# Fitting a nanobody to a cysteine-rich VLP domain

How do you grip a surface that is part grease and part charge? This site on a cysteine-rich VLP domain-containing protein from Bacillota is mostly helical, with leucines and aromatic rings interspersed among glutamate, lysine and arginine. A binder has to cover the nonpolar parts without stranding the polar ones away from water.

Target sequence: MENRFCKRCLLDVIFEEAEYKNMKEYIESISEHIKTEEHEYARRLNFCLQCDNLINGMCKICGCFVEMRAAVKTNYCPSIEKKW

Starting nanobody: DVQLVESGGGSVQAGGSLRLSCAASGRTSSLKRMAWFRQAPGKEREFVVAIFLKYGFPSYADSVKGRFTISVDNAKDTVYLQMNSLKPEDTAVYYCAASRENSVFLRSFPYWGLGTQVTVSS

In silico complex, binder last:
């Protein structure tokens, strides 16, 4: 894990306001049946905020926005350590 | 509709301590996160620490872990940053930020203070 390339820099260049808005609308549309409760959602995001795999809002292990993945209660951290 | 005012900055010798405060006023009841960022001369603004206000979940940048501690007084809508074992590299303007969203993105912090200067001399 010593060799890191700047994936976040590339995503920053192409990340658009429309993509951010689409992500937030997706999360808002998740059925309450499967949506992660706020306490657990905050807990999951807090681990991601401290994780070296977080690049411009995305986890480099799965290539997903962490806010989208964490928002579904049955999802789990893709890391082998299962940080959340 | 939210104002953030930092205080507690100043000059200190390396190894010393400072305690920063950020008081939020206005429509504060819907705030979900508060954070500290810092910017040294000629450098990009960098994340220092954030906290989820309701649940007290803190997340620290690696460069400050073990030296800095964030705490919250929700009754006063104020967060504190206790900075111990200060190094010259900690010299920067420290900015308080706040958000109404649970998010990992920097753009999710629409409210910012004007900053407070911290200077650590060797």
């Amino acid at each position: 894990m010593e060799n890191r390339f700047c994936k976040r820099c590339l995503l920053d260049v192409i990340f658009e306001e429309a993509e951010y808005k689409n992500m937030k609308e997706y999360i808002e549309s998740i059925s309450e049946h499967i949506k992660t409760e706020e306490h657990e959602y905050a807990r999951r995001l807090n681990f991601c905020l401290q994780c070296d795999n977080l690049i411009n809002g995305m986890c480099k292990i799965c290539g997903c926005f962490v806010e989208m993945r964490a928002a579904v209660k049955t999802n789990y951290c893709p890391s082998i350590e299962k940080k959340w | 509709d939210v104002q953030l005012v930092e205080s507690g900055g100043g000059s200190v010798q390396a190894g010393g301590s400072l305690r920063l405060s950020c008081a939020a006023s206005g429509r504060t009841s819907s705030l979900k996160r508060m954070a500290w960022f810092r910017q040294a001369p000629g450098k990009e603004r960098e994340f220092v620490v954030a906290i989820f206000l309701k649940y007290g979940f803190p997340s620290y940048a690696d460069s400050v872990k073990g030296r800095f501690t964030i705490s919250v007084d929700n009754a006063k809508d104020t967060v504190y940053l206790q900075m111990n074992s200060l190094k010259p590299e900690d010299t920067a303007v420290y900015y308080c930020a706040a958000s109404r969203e649970n998010s990992v993105f920097l753009r999710s912090f629409p409210y910012w203070g004007l900053g407070t200067q911290v200077t650590v001399s060797s």

Every structure and every effect on binding here comes from computation, not experiment. Residues are numbered sequentially along each chain, without an antibody scheme. Mutations are always in the nanobody, whose binding loops are CDR1, CDR2 and CDR3.

## CDR2 and its neighbors on the target helix

Trial 1 makes Phe57→Tyr in CDR2, where the phenylalanine lies against target His39, Ala42, Arg43 and Asn46. The mutant is predicted to bind more avidly than the starting design, and it is carried forward. Tyrosine keeps that packing and adds a hydrogen bond to target His39, the likely source of the gain.

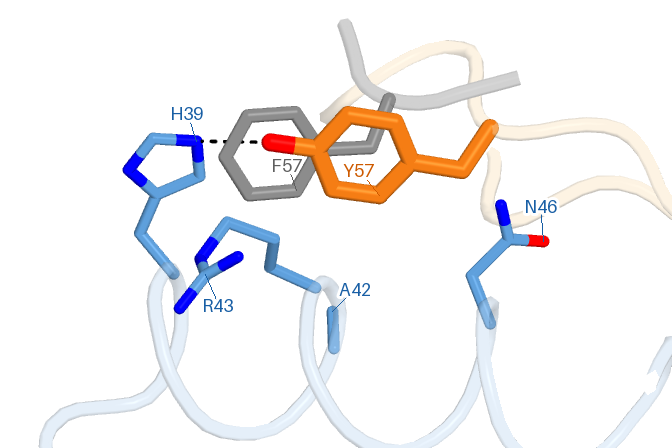
Phe57→Tyr, with the old side chain in gray, the new one in orange, and target His39, Ala42, Arg43 and Asn46 in blue. These views use one predicted model apiece and draw its polar contacts as dashes; the text follows the consensus of the predictions, so the two can differ.

Trial 2 combines Lys32→Tyr/Tyr57→Gly/Ser59→Ala/Val104→Tyr. Alongside Tyr57's contacts, Lys32 forms a salt bridge with target Glu38, Ser59 touches target Leu49 and Gln50, and Val104 nestles among target Leu45, Leu49, Val66 and Glu67. With these changes, recognition is expected to deteriorate sharply. No reliable bound structure emerges. A lost ring, a lost charge or crowding at position 104 could each be responsible.

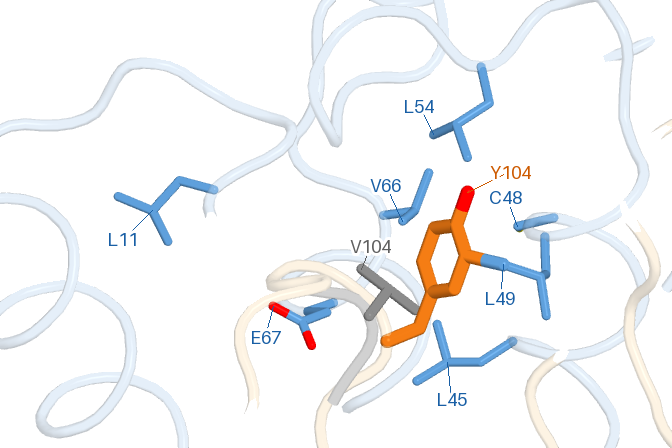
Val104→Tyr among target Leu45, Leu49, Val66 and Glu67.

## CDR3 around target Tyr20

Trial 3 tries Arg107→Pro. The arginine pairs with target Glu17, leans on Tyr20 and hydrogen-bonds to the backbone of Phe15. The computed effect on binding is strongly unfavorable, and the nanobody cannot be placed with confidence. Besides removing those contacts, proline restricts the backbone and may distort the loop.

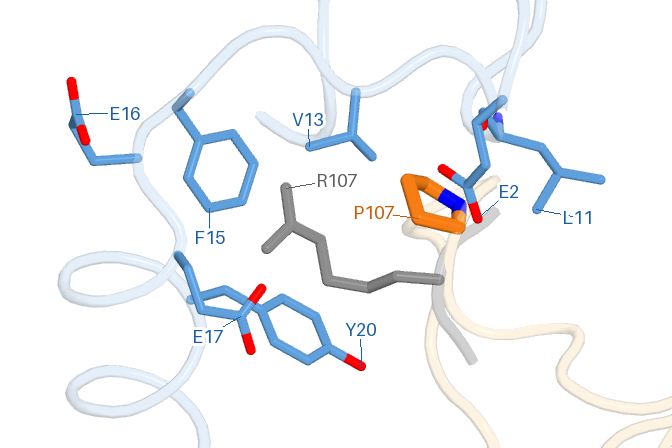
Arg107→Pro laid onto the earlier design's pose, near target Phe15, Glu17 and Tyr20.

Trial 4 trims the same arginine with Arg107→Ala. This binder is predicted to stick less well than the best design so far. Alanine only grazes target Tyr20, so it probably offers too little in return for the lost contacts. Its milder penalty fits the idea that proline also disturbs the backbone.

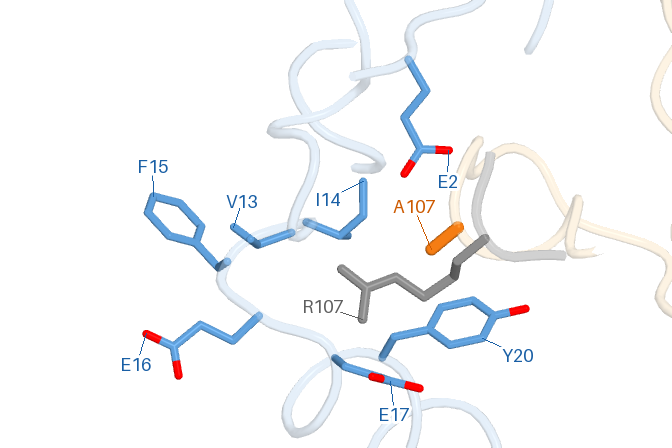
Arg107→Ala near target Phe15, Glu17 and Tyr20.

Trial 5 makes Leu53→Val/Glu101→Leu/Asn102→Tyr/Arg107→Leu, again replacing that arginine. Leu53 has no lasting target contact, Glu101 hydrogen-bonds to target Tyr20 and pairs with Lys24, and Asn102 hydrogen-bonds to target Glu38 and touches Tyr41. The mutant is expected to bind more avidly than the best design so far, and all four mutations stay.

Leu101 now rests against target Tyr20 and Lys24, and Tyr102 covers target Glu38, Tyr41 and Ala42. Val53 and Leu107 make no consistent contact. Nonpolar packing may more than repay the lost polar bonds, since even charged side chains have greasy stems, but this trial cannot credit any one mutation.

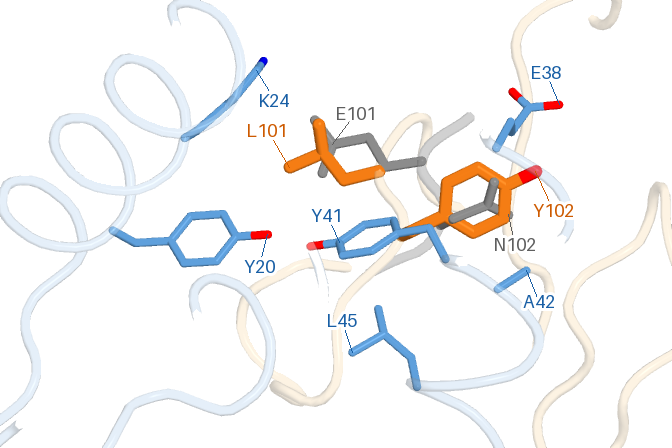
Asn102→Tyr and Glu101→Leu with target Tyr20, Lys24, Glu38, Tyr41 and Ala42.

## CDR3 against target Tyr41 and Glu67

Trial 6 is the reversion Tyr102→Asn, which takes the ring off target Glu38, Tyr41 and Ala42. Predicted recognition deteriorates greatly, with no dependable bound arrangement. This suggests that the tyrosine matters in its present surroundings, probably because it covers more of the helix.

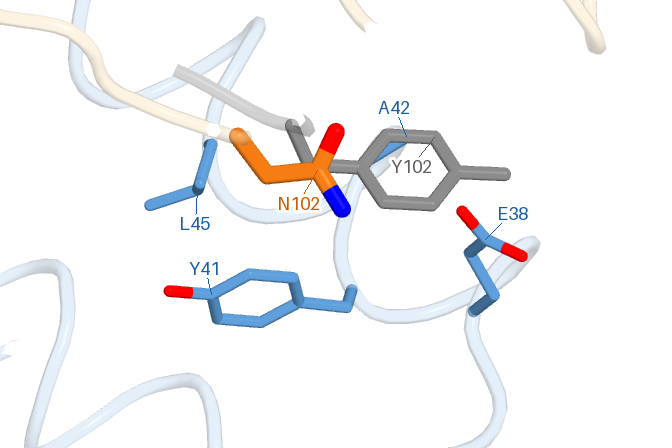
Tyr102→Asn beside target Glu38, Tyr41, Ala42 and Leu45.

Trial 7, Tyr102→Phe, removes only the hydroxyl from that ring. The modelled effect on binding is strongly unfavorable. Phenylalanine touches the same residues, while contacts shift elsewhere, with binder Phe105 losing target Asn56. The hydroxyl seems to matter, but it has no evident bonding partner, and the contacts do not explain so large a drop.

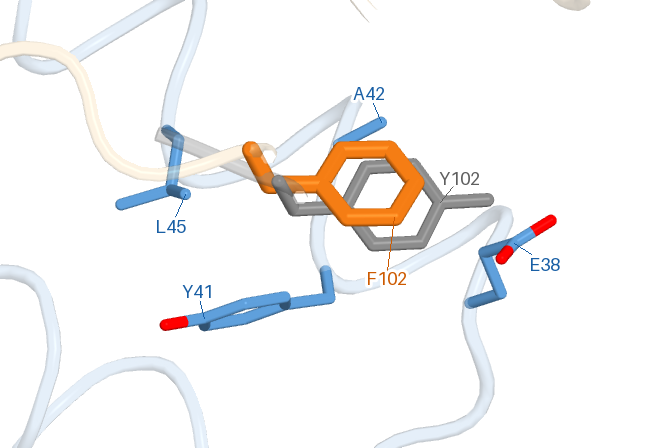
Tyr102→Phe beside target Glu38, Tyr41, Ala42 and Leu45.

Trial 8 makes Ser103→Asn, replacing a serine that hydrogen-bonds to both target Tyr20 and Glu67. This binder is predicted to stick far worse than the best design so far, and its placement is uncertain. Asparagine can form hydrogen bonds too, but may be too long to make these.

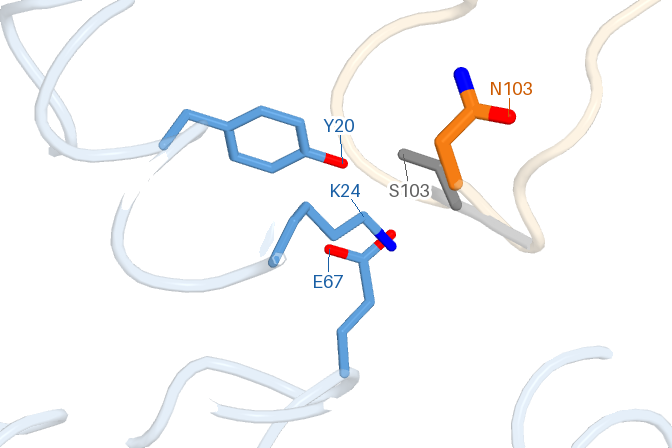
Ser103→Asn with target Tyr20, Lys24 and Glu67.

Trial 9 puts a ring in the same bridging position with Ser103→His. The mutant is expected to bind far less avidly, and again no trustworthy complex results. Both larger polar replacements fare badly, suggesting that serine's small size and bonding geometry suit this spot.

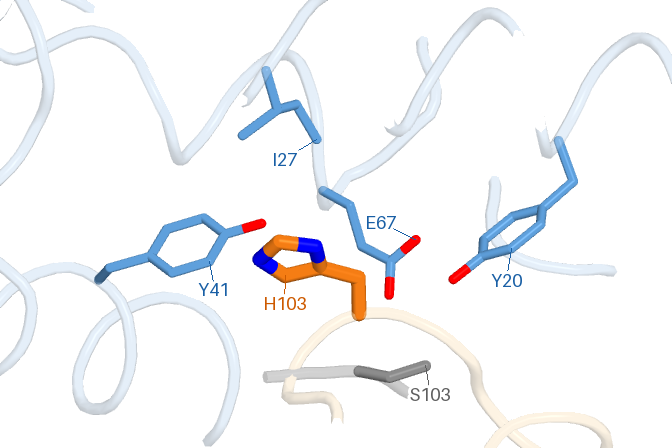
Ser103→His with target Tyr20, Ile27, Tyr41 and Glu67.

## CDR2 beside target Glu38

Trial 10 tries Tyr55→Thr. The tyrosine hydrogen-bonds to target Glu38 and lies across Glu38, His39 and Ala42. With threonine there, recognition is predicted to deteriorate severely, and no convincing binding mode appears. Threonine keeps a hydroxyl but presumably lacks the ring's reach and packing surface.

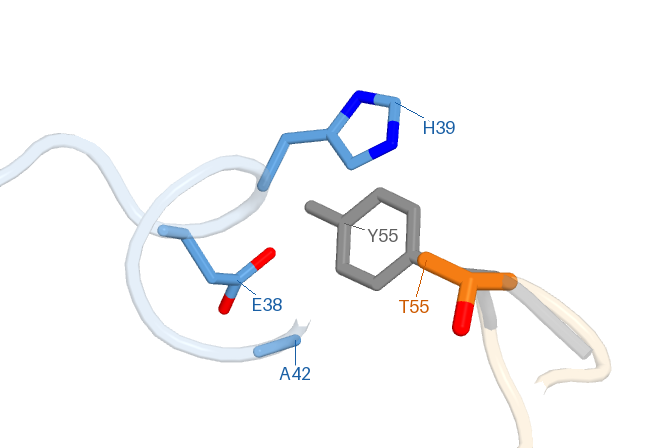
Tyr55→Thr laid onto the earlier design's pose, with target Glu38, His39 and Ala42.

## The flanks of CDR3

Trial 11 makes Pro110→Val, at a residue with no persistent target contact. The computed effect on binding is strongly favorable, and this becomes the best design so far. Valine makes no steady contact either, but binder Arg33 now reaches target Leu49, Leu107 meets target Tyr20, and the Pro58 backbone hydrogen-bonds to target Asn46. Releasing proline's constraint may let the loop, and the nanobody with it, settle better.

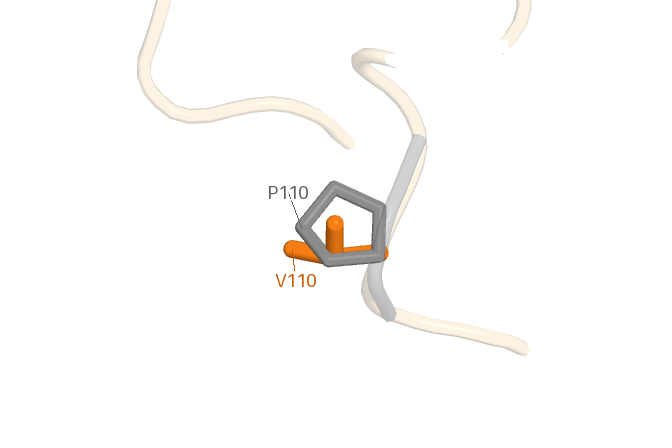
Pro110→Val, with no target residue close enough to draw.

Trial 12, Arg100→Ser, changes another residue without a regular partner on the target. This binder is predicted to stick about as well as the best design so far, so Arg100 stays. Serine finds no partner either, which probably explains the indifference.

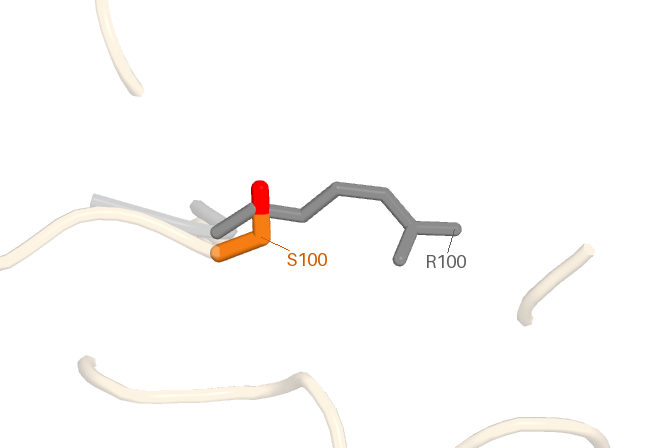
Arg100→Ser, with no target residue close enough to draw.

## Side chains facing target Glu38 and Tyr20

Trial 13 repeats Tyr102→Phe with Val110 in place, the tyrosine still covering target Glu38, Tyr41 and Ala42. The mutant is expected to bind less avidly. Its packing partners are unchanged, so the preference for tyrosine holds in both backgrounds without a clear structural explanation.

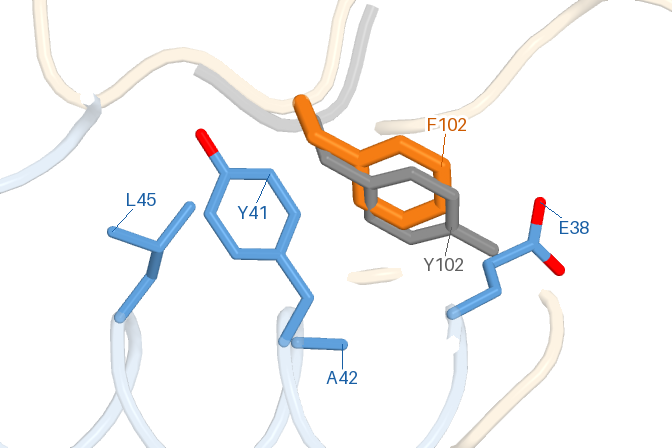
Tyr102→Phe with target Glu38, Tyr41, Ala42 and Leu45.

Trial 14 combines Arg33→Leu/Tyr55→Phe/Tyr57→Phe/Leu101→Phe. Arg33 touches target Leu49, the two tyrosines hydrogen-bond to target Glu38 and His39 respectively, and Leu101 rests on target Tyr20 and Lys24. Modelled recognition deteriorates. All three phenylalanines keep their predecessors' packing partners, but both hydrogen bonds and the position 33 contact vanish, while binder Tyr102 gains a bond to target Glu38. Undoing trial 1 plausibly contributes, though the mutations are not separated here.

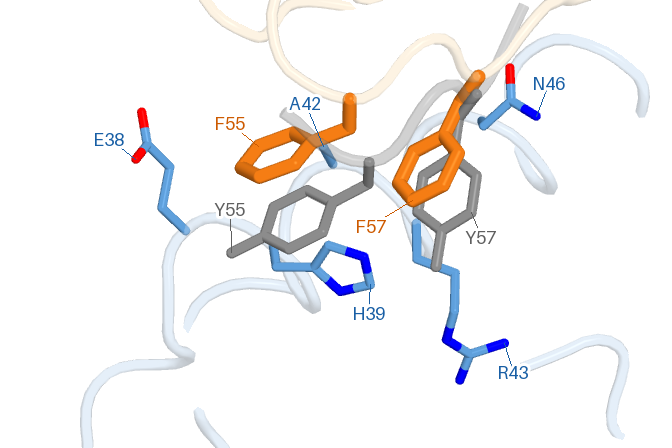
Tyr57→Phe and Tyr55→Phe along target Glu38, His39, Ala42, Arg43 and Asn46.

Trial 15 makes Leu107→Met, where leucine now touches target Phe15 and Tyr20. The predicted effect on binding is about neutral, and leucine stays. Methionine keeps target Tyr20 and exchanges Phe15 for Glu17, apparently an even trade.

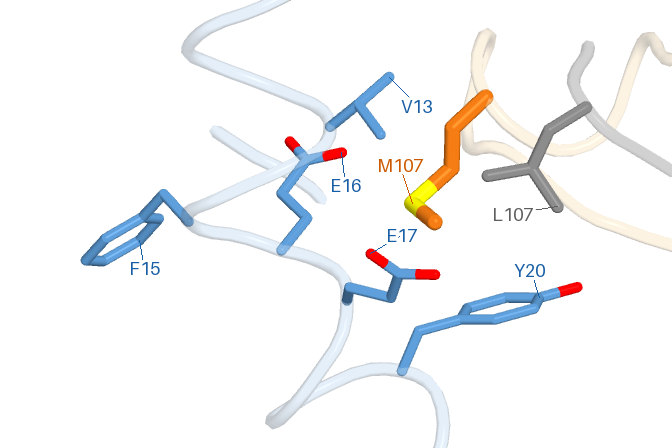
Leu107→Met near target Phe15, Glu17 and Tyr20.

Trial 16 makes Tyr55→Phe alone, removing the hydroxyl that bonds to target Glu38. This binder is expected to stick about as well as the best design so far, which keeps its tyrosine. The ring's packing survives, and binder Tyr102 picks up a hydrogen bond to target Glu38, perhaps compensating. Set beside the threonine result, this suggests that the ring matters more than the hydroxyl.

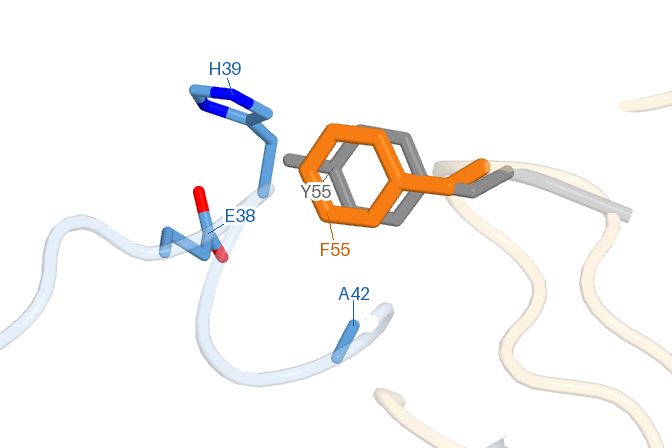
Tyr55→Phe with target Glu38, His39 and Ala42.

## What this target wants

The best design overall comes from trial 11 and carries Leu53→Val/Phe57→Tyr/Glu101→Leu/Asn102→Tyr/Arg107→Leu/Pro110→Val. It is predicted to bind far better than the starting nanobody, with a confidently modelled interface.

Final sequence: DVQLVESGGGSVQAGGSLRLSCAASGRTSSLKRMAWFRQAPGKEREFVVAIFVKYGYPSYADSVKGRFTISVDNAKDTVYLQMNSLKPEDTAVYYCAASRLYSVFLLSFVYWGLGTQVTVSS

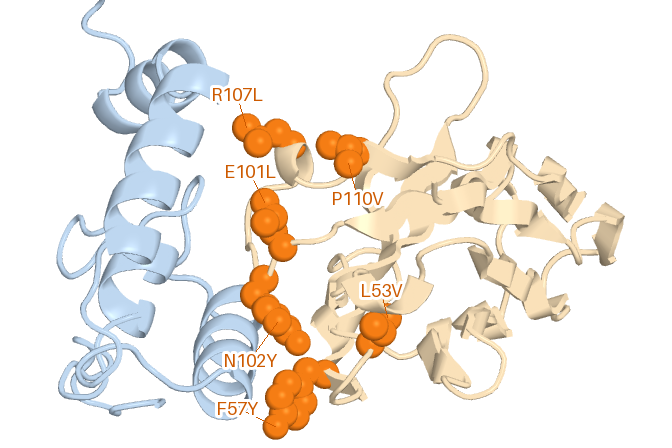
The whole final complex, with the target in pale blue, the binder in pale orange and the side chains that differ from the start as orange spheres.

The predictions favor aromatic rings at binder positions 55, 57 and 102, along the target helix from Glu38 to Asn46. Tyrosine is preferred at 57 and 102, while phenylalanine also serves at 55. Nearby, binder Lys32 and Lys54 form salt bridges with target Glu38.

In CDR3, they favor a small serine at 103, bridging target Tyr20 and Glu67, with nonpolar side chains around it. Leucine or methionine suits 107. Leu101, Val104 and Phe105 supply much of the modelled packing, though none is tested alone. Away from the contact surface, valine is strongly preferred to proline at 110.

The predictions discourage proline or alanine at 107, larger polar residues at 103, and small replacements for the rings at 55 and 102.